**Supplementary Note: Stepwise mutation of an antibody Fv against a bacterial Mop domain-containing protein**

The target is a Mop domain-containing protein from Bacteria, and the sequence shown may be one domain of it. The binder is an antibody Fv, a heavy and a light variable domain. Structures and outcomes alike are computed by a structural model; they are plausible, but none has been tested in the laboratory.

Target sequence: MSHLPVSARNQLRGIVEDIRTEGLLAQVRLRVGNELITAVVTREAVEELGLAKGQPAIALIKSTEVLLARDGS

Starting design: VH: QVQLVESGPALVKPTQTLTLTCSFSGFGYGFMYMRISWIRQPPGKALEWLALIDWADNKFYSSSLKTRLTISKDTSKSQVVLTMTNMDPVDTATYYCARLMKLIDDGSLVPYLWGRGTLVTVSS VL: QPVLTQPPSASGTPGQRVTISCSGSSSNIGALSVSWYQQVPGTAPKLLIYGNNRRRSGVPDRFSGSKSATSASLAISGLQSEDEADYYCAANDSSLPGVTVFGGGTKLTVL

Residues are numbered sequentially along each chain shown. In the starting model, the heavy chain's CDR-H3 loop lies along a target helix. Heavy Met101, Leu103 and Ile104 pack on target Glu47, and Ile104 also reaches target Thr21 and Val46. The backbone of heavy Lys102 hydrogen-bonds with that of Glu47, heavy Asp105 forms a salt bridge with target Arg43, and heavy Tyr112 packs on target Glu48. From CDR-H1, heavy Tyr33 rests on target Pro56. The light chain covers the acidic side of the helix: Arg54 pairs with Glu47, Arg56 pairs with Glu44 and Glu48, and Tyr50 and Ser57 hydrogen-bond to Glu44.

Each trial below is compared with the best design so far.

1. Trial 1 tests heavy M101G. Met101, in CDR-H3, packs on target Glu47. The mutant is much less likely to bind, by the model, and the best design so far is unchanged. The model no longer settles on a placement for the antibody, so there are no new contacts to read. Glycine has no side chain to replace the packing of methionine, which probably accounts for the loss.

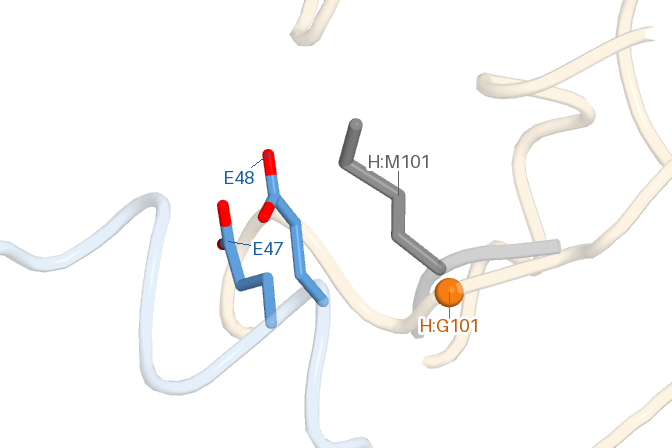
Heavy M101G, laid onto the earlier design's pose, with the old side chain in gray, the new one in orange and target Glu47 and Glu48 in blue. Throughout, dashed lines are the polar contacts of just the one model drawn; a bond that most other predictions lack is treated as absent in the text.

2. Trial 2 tests heavy K102L. Lys102 touches target Glu47 through a hydrogen bond between the two backbones; its side chain has no listed contact. Computed binding goes up, and L102 is carried forward. The backbone bond remains, and the leucine side chain now packs on target Gly50. Nearby, heavy Met101 gains packing on Glu48, and heavy Ile104 on target Ile19. A likely reason is that a greasy side chain suits this spot better than a charged one.

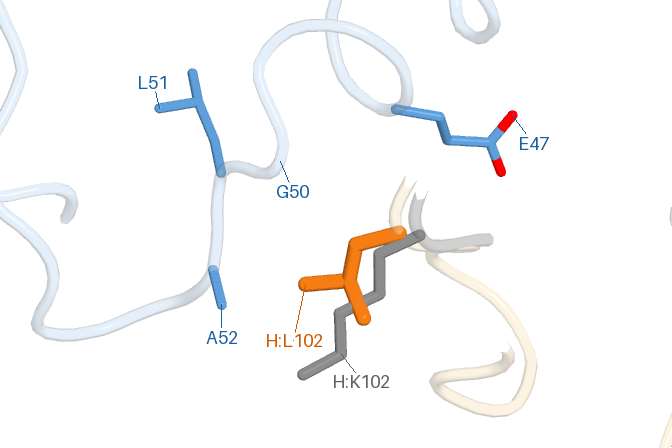
Heavy K102L beside target Glu47, Gly50, Leu51 and Ala52.

3. Trial 3 tests heavy Y112F + light S57D. Heavy Tyr112, in CDR-H3, packs on target Glu48; light Ser57, in CDR-L2, hydrogen-bonds to target Glu44. Predicted binding is about level, and neither mutation is kept. Phe112 holds the same packing, so the tyrosine hydroxyl seems to matter little here. Asp57 instead sits near Glu44 with the same negative charge, and light Arg56 no longer packs on Glu44, though the model registers no clear penalty.

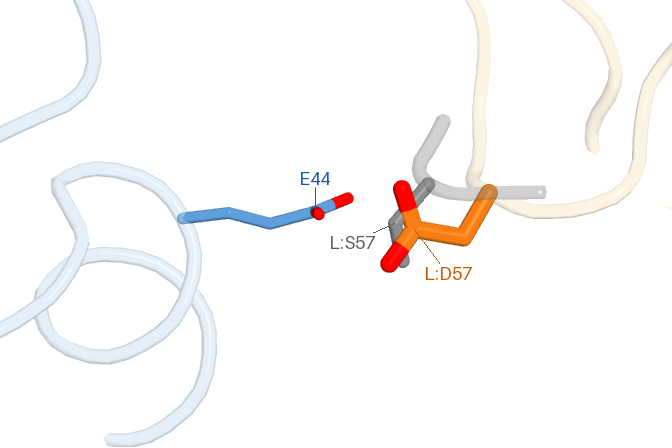
Light S57D beside target Glu44.

4. Trial 4 tests heavy M32L. Met32, in CDR-H1, lies at the edge of the interface, only grazing target Arg13 and Ile58. The computed result is essentially unchanged, and the best design so far stays as it is. Leu32 makes only a slight contact with Ile58. Swapping one greasy side chain for another at such a marginal position would be expected to change little.

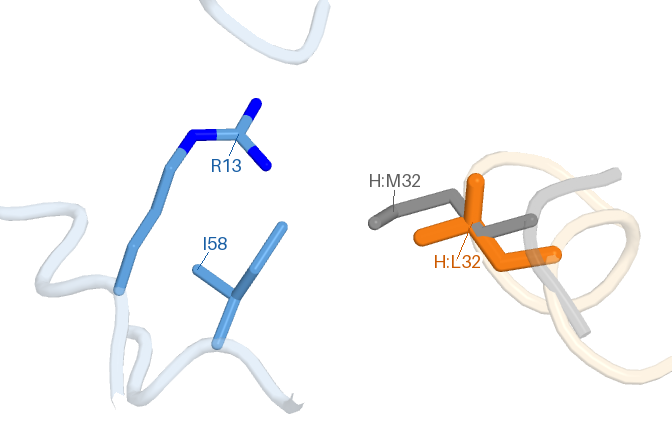
Heavy M32L beside target Arg13 and Ile58.

5. Trial 5 tests heavy L103I + light R56G. Heavy Leu103 packs on target Glu47, while light Arg56 packs on Glu44 and forms salt bridges with Glu44 and Glu48. The pair brings a predicted loss and is dropped. Ile103 keeps only a faint contact with Glu47, and Gly56 has no lasting one. Contacts from heavy Ile104 to Ile19, and from light Tyr50 and Ser57 to Glu44, also disappear. Losing a positive charge that faces two acids is a plausible cause, but the trial does not separate the two mutations.

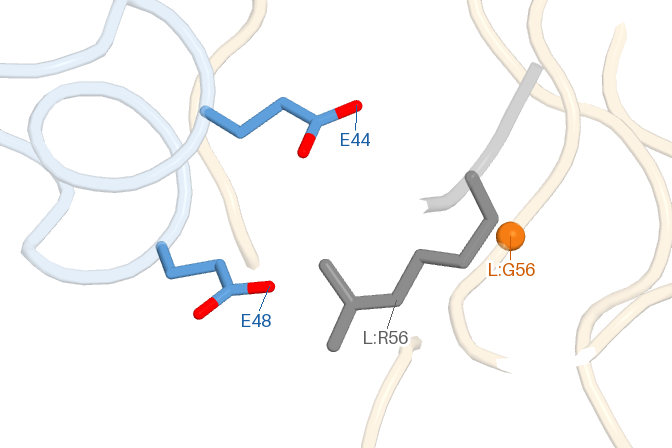
Light R56G beside target Glu44 and Glu48.

6. Trial 6 tests heavy L102W + heavy L103S + light R56V. Leu102 packs on target Gly50 and shares the backbone bond with Glu47, Leu103 packs on Glu47, and light Arg56 bridges Glu44 and Glu48. Together the changes make the design far less likely to bind, by the model, and none is kept. The antibody has no dependable placement, so no new contacts can be described. Valine cannot replace arginine's charge, which may contribute, but the shares of the three mutations remain unknown.

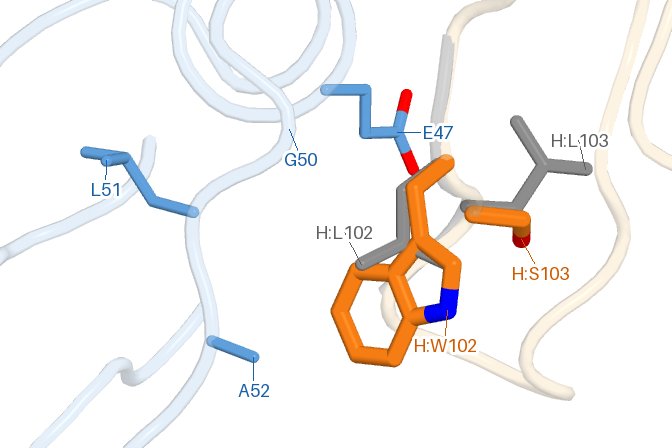
Heavy L102W and L103S, laid onto the earlier design's pose, near target Glu47, Gly50, Leu51 and Ala52.

7. Trial 7 tests heavy Y33E + heavy I104H. Tyr33 packs on target Pro56 and hydrogen-bonds to its backbone. Ile104 packs on Ile19, Thr21, Val46 and Glu47, and its own backbone bonds to Glu47. There is a large predicted loss, and the best design so far stands. The model cannot position this variant reliably. Glutamate lacks the aromatic ring that tyrosine lays on proline, which may be part of the reason; the effect of His104 cannot be isolated.

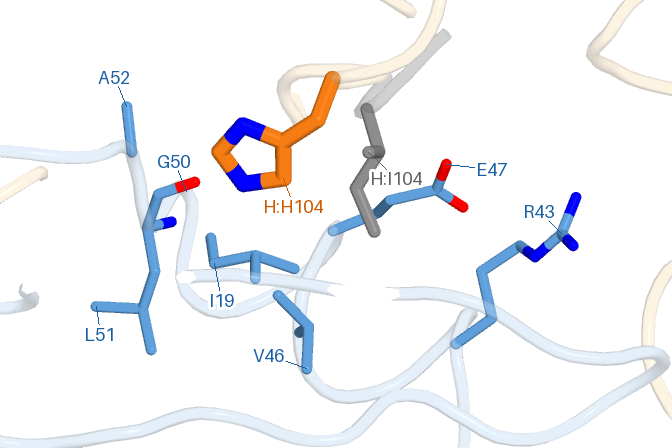
Heavy I104H, laid onto the earlier design's pose, near target Ile19, Arg43, Val46, Glu47, Gly50, Leu51 and Ala52.

8. Trial 8 tests heavy W55H + heavy Y112F + light S57D. Trp55, in CDR-H2, merely brushes target Gln55. Heavy Tyr112 packs on Glu48, and light Ser57 hydrogen-bonds to Glu44. The combination is more likely to bind, by the model, and H55, F112 and D57 all go forward. His55 now hydrogen-bonds to Gln55, Phe112 keeps its packing, and Asp57 has only a slight contact with Glu44. The last two mutations made little difference together in Trial 3, so the polar match between histidine and glutamine is the likelier source of the gain, though W55H is not tested alone.

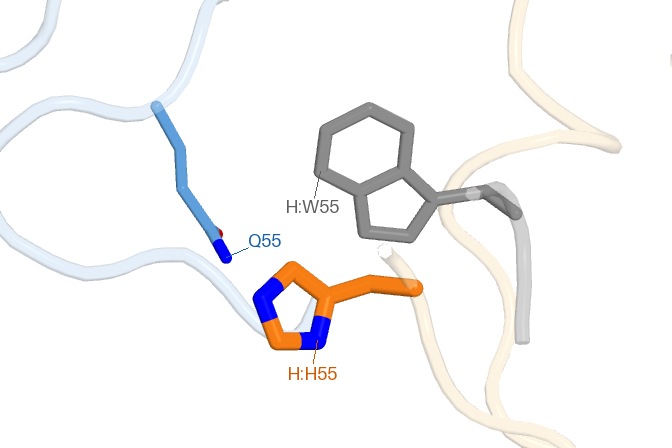
Heavy W55H beside target Gln55.

9. Trial 9 tests heavy Y29W + heavy L102M + light R56N. Tyr29, in CDR-H1, packs on target Leu4 and Ile58. Leu102 packs on Gly50 and keeps its backbone bond with Glu47, and light Arg56 bridges Glu44 and Glu48. Computed binding drops sharply, and the mutations are discarded. No trustworthy arrangement is left to inspect. Asparagine is uncharged and cannot form arginine's salt bridges, a possible contributor, but the three changes cannot be told apart.

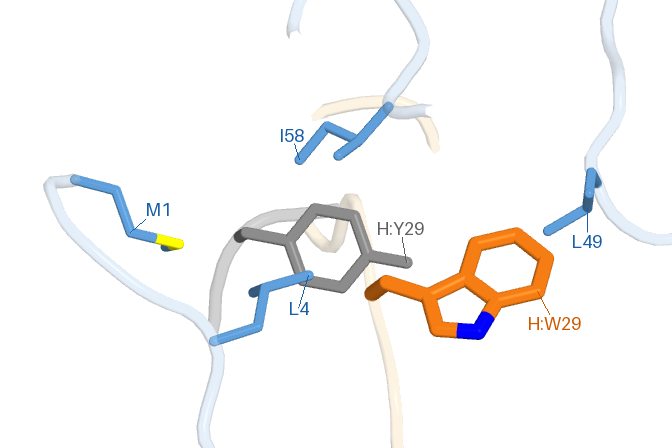
Heavy Y29W, laid onto the earlier design's pose, near target Met1, Leu4, Leu49 and Ile58.

10. Trial 10 tests heavy Y33L + heavy M101L + heavy F112K. Tyr33 packs on target Pro56, Met101 on Glu47 and Glu48, and Phe112 on Glu48. The triple mutant suffers a severe predicted loss, and the best design so far is kept. Again the model finds no secure placement. Leucine at 33 and lysine at 112 both remove an aromatic ring, which may matter, but no single change can be blamed.

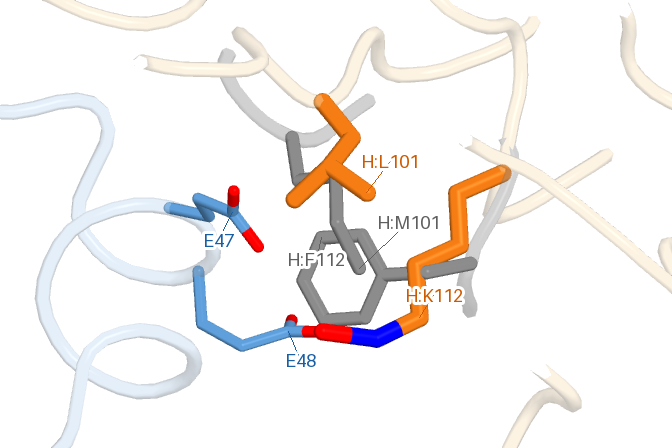
Heavy M101L and F112K beside target Glu47 and Glu48.

11. Trial 11 tests heavy I104T + light Y50I. Ile104 packs on target Thr21, Val46 and Glu47, with a backbone bond to Glu47. Light Tyr50, a framework residue, packs on and hydrogen-bonds to Glu44. A predicted gain follows, and T104 and I50 are carried forward. Thr104 keeps the backbone bond and the packing on Thr21 and Glu47, and adds hydrogen bonds to Arg43 and Glu47. Ile50 hardly contacts Glu44 or Glu47, and heavy Leu103 loses its packing on Glu47. The small polar threonine, among charged neighbors, is the likelier help, but the pair is not separated.

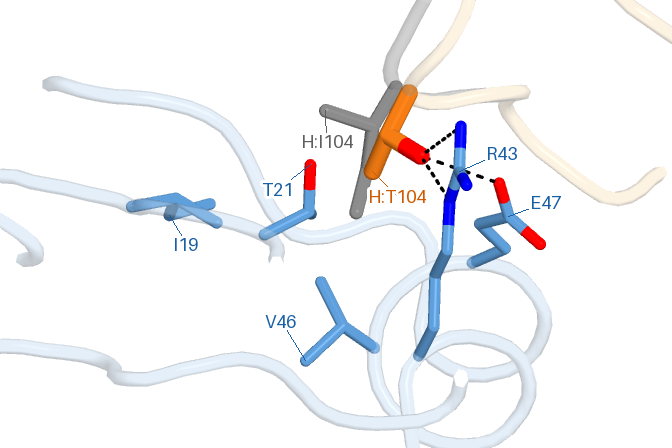
Heavy I104T beside target Ile19, Thr21, Arg43, Val46 and Glu47.

12. Trial 12 tests heavy T104V + heavy D105G. Thr104 packs on target Thr21 and Glu47 and hydrogen-bonds to Arg43 and Glu47. Asp105 forms a salt bridge with Arg43, although it also lies near the like-charged Glu47. The double mutant is less likely to bind, by the model, and is not kept. Val104 packs on Ile19, Thr21 and Glu47, with only backbone bonds to Arg43 and Glu47, and Gly105 has no steady contact. The lost charge pairing with Arg43 probably contributes, alongside an unknown share from valine.

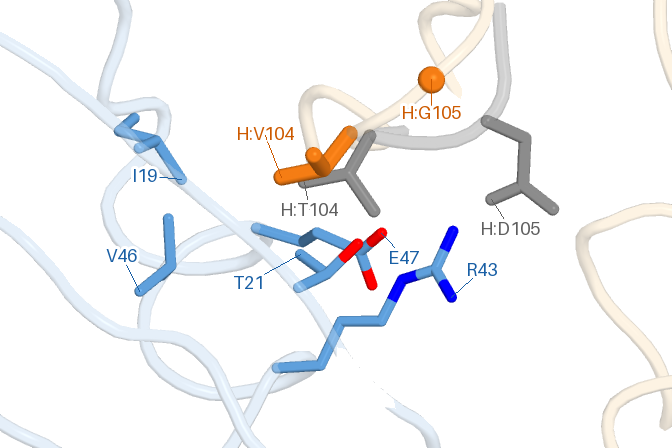
Heavy T104V and D105G beside target Ile19, Thr21, Arg43, Val46 and Glu47.

13. Trial 13 tests heavy Y33F + heavy T104I + light R54L. Tyr33 packs on target Pro56, and Thr104 contacts Thr21, Arg43 and Glu47. Light Arg54 forms a salt bridge with Glu47 while packing on the like-charged Arg43. Computed binding falls steeply, and all three changes are rejected. The variant has no convincing placement. Leucine cannot carry the charge that pairs Arg54 with Glu47, a plausible factor, but not one this trial isolates.

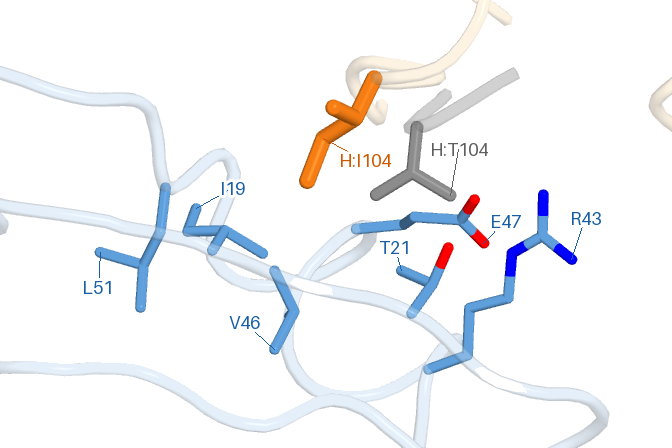
Heavy T104I, laid onto the earlier design's pose, near target Ile19, Thr21, Arg43, Val46, Glu47 and Leu51.

14. Trial 14 tests heavy T104I + heavy D105R + heavy F112Y. Thr104 hydrogen-bonds to target Arg43 and Glu47, Asp105 forms a salt bridge with Arg43, and Phe112 packs on Glu48. There is a large predicted loss, and the best design so far remains. The antibody shifts on the target. Ile104 packs on Thr21, Val46 and Glu47 but keeps only its backbone bond to Glu47; Arg105 just grazes Glu47; Tyr112 still packs on Glu48. Light Arg54 loses its packing on Arg43, and heavy Tyr29 gains packing on Leu4. Replacing an acid that pairs with Arg43 by another positive charge is a likely part of the problem.

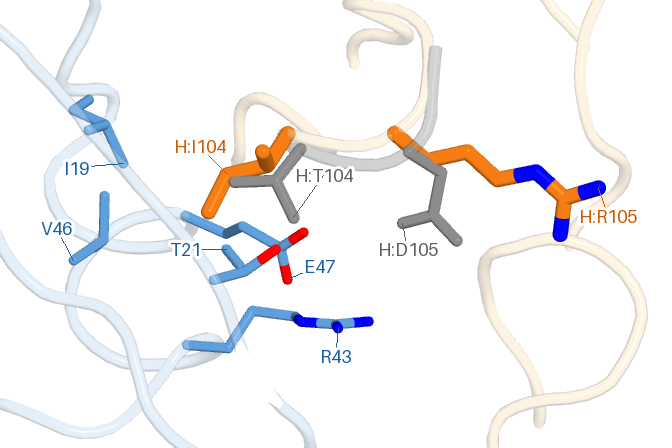
Heavy T104I and D105R beside target Ile19, Thr21, Arg43, Val46 and Glu47.

15. Trial 15 tests heavy Y29I + heavy L103H. Tyr29 now packs on target Arg13, and Leu103 has only a light touch on Glu47. Computed binding goes down, and neither mutation is adopted. Ile29 packs on Leu4 instead of Arg13, while His103 gains a hydrogen bond to Glu47. Heavy Asp105 is also no longer close to Glu47. These contacts do not clearly explain the loss.

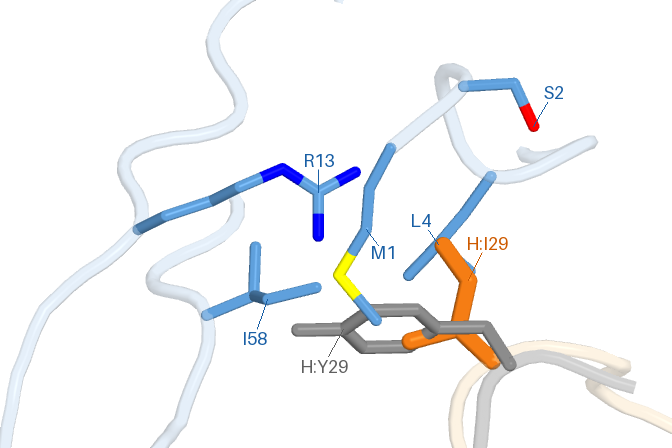
Heavy Y29I beside target Met1, Ser2, Leu4, Arg13 and Ile58.

16. Trial 16 tests heavy L102Q + light R54S + light R56N. Leu102 packs on target Gly50 and holds the backbone bond with Glu47. Light Arg54 bridges Glu47, and light Arg56 bridges Glu44 and Glu48. The mutant is far less likely to bind, by the model, and is set aside. It has no reliable placement. Removing two positive charges that face acids is the simplest explanation, with any part played by Gln102 unresolved.

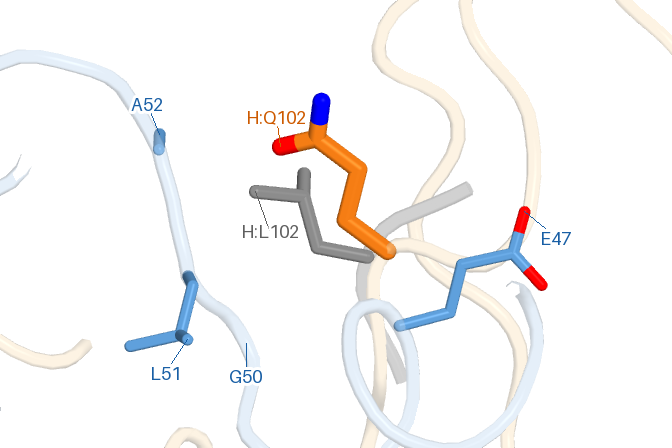
Heavy L102Q, laid onto the earlier design's pose, near target Glu47, Gly50, Leu51 and Ala52.

The overall best is the design from Trial 11, which combines heavy K102L + W55H + Y112F + I104T with light Y50I + S57D. The model rates it far more likely to bind than the starting design.

Final design: VH: QVQLVESGPALVKPTQTLTLTCSFSGFGYGFMYMRISWIRQPPGKALEWLALIDHADNKFYSSSLKTRLTISKDTSKSQVVLTMTNMDPVDTATYYCARLMLLTDDGSLVPFLWGRGTLVTVSS VL: QPVLTQPPSASGTPGQRVTISCSGSSSNIGALSVSWYQQVPGTAPKLLIIGNNRRRDGVPDRFSGSKSATSASLAISGLQSEDEADYYCAANDSSLPGVTVFGGGTKLTVL

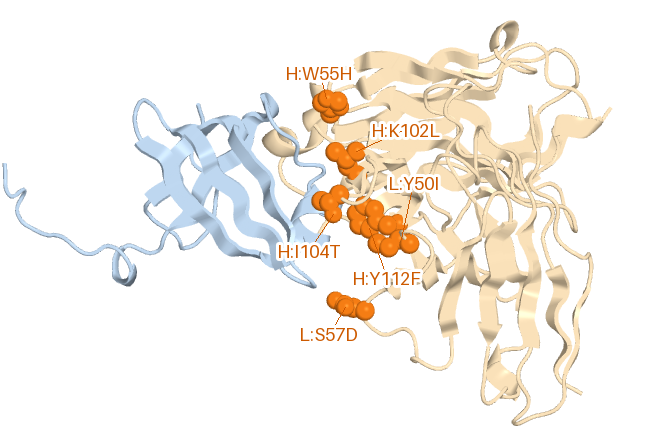
The whole final complex, with the target in pale blue, the binder in pale orange and the side chains that differ from the start as orange spheres.

What this target wants from a binder, as the predictions favor it, is a CDR-H3 loop laid along the helix from Arg43 to Leu49, with charges matched on either side. Heavy 101 needs a side chain with bulk: glycine alone is heavily penalized, and leucine appears only in a failed combination. Heavy 102 favors leucine over lysine, the clearest single gain; tryptophan, methionine and glutamine there occur only in failed groups. At heavy 104, threonine looks best, since isoleucine, valine and histidine all accompany losses when they replace the residue in the best design so far, though never alone. Heavy 105 should stay acidic to meet Arg43.

Light Arg54 and Arg56 should probably stay positive, facing Glu44, Glu47 and Glu48; every trial that removes either charge does worse, always alongside other changes. Heavy 33 seems to want tyrosine against Pro56, and heavy 112 accepts phenylalanine or tyrosine against Glu48. Histidine at heavy 55 probably helps by reaching Gln55. Heavy 32 and light 57 appear tolerant. The main things to avoid are stripping side chains from the center of CDR-H3, neutralizing the light-chain arginines, and placing a positive charge opposite Arg43.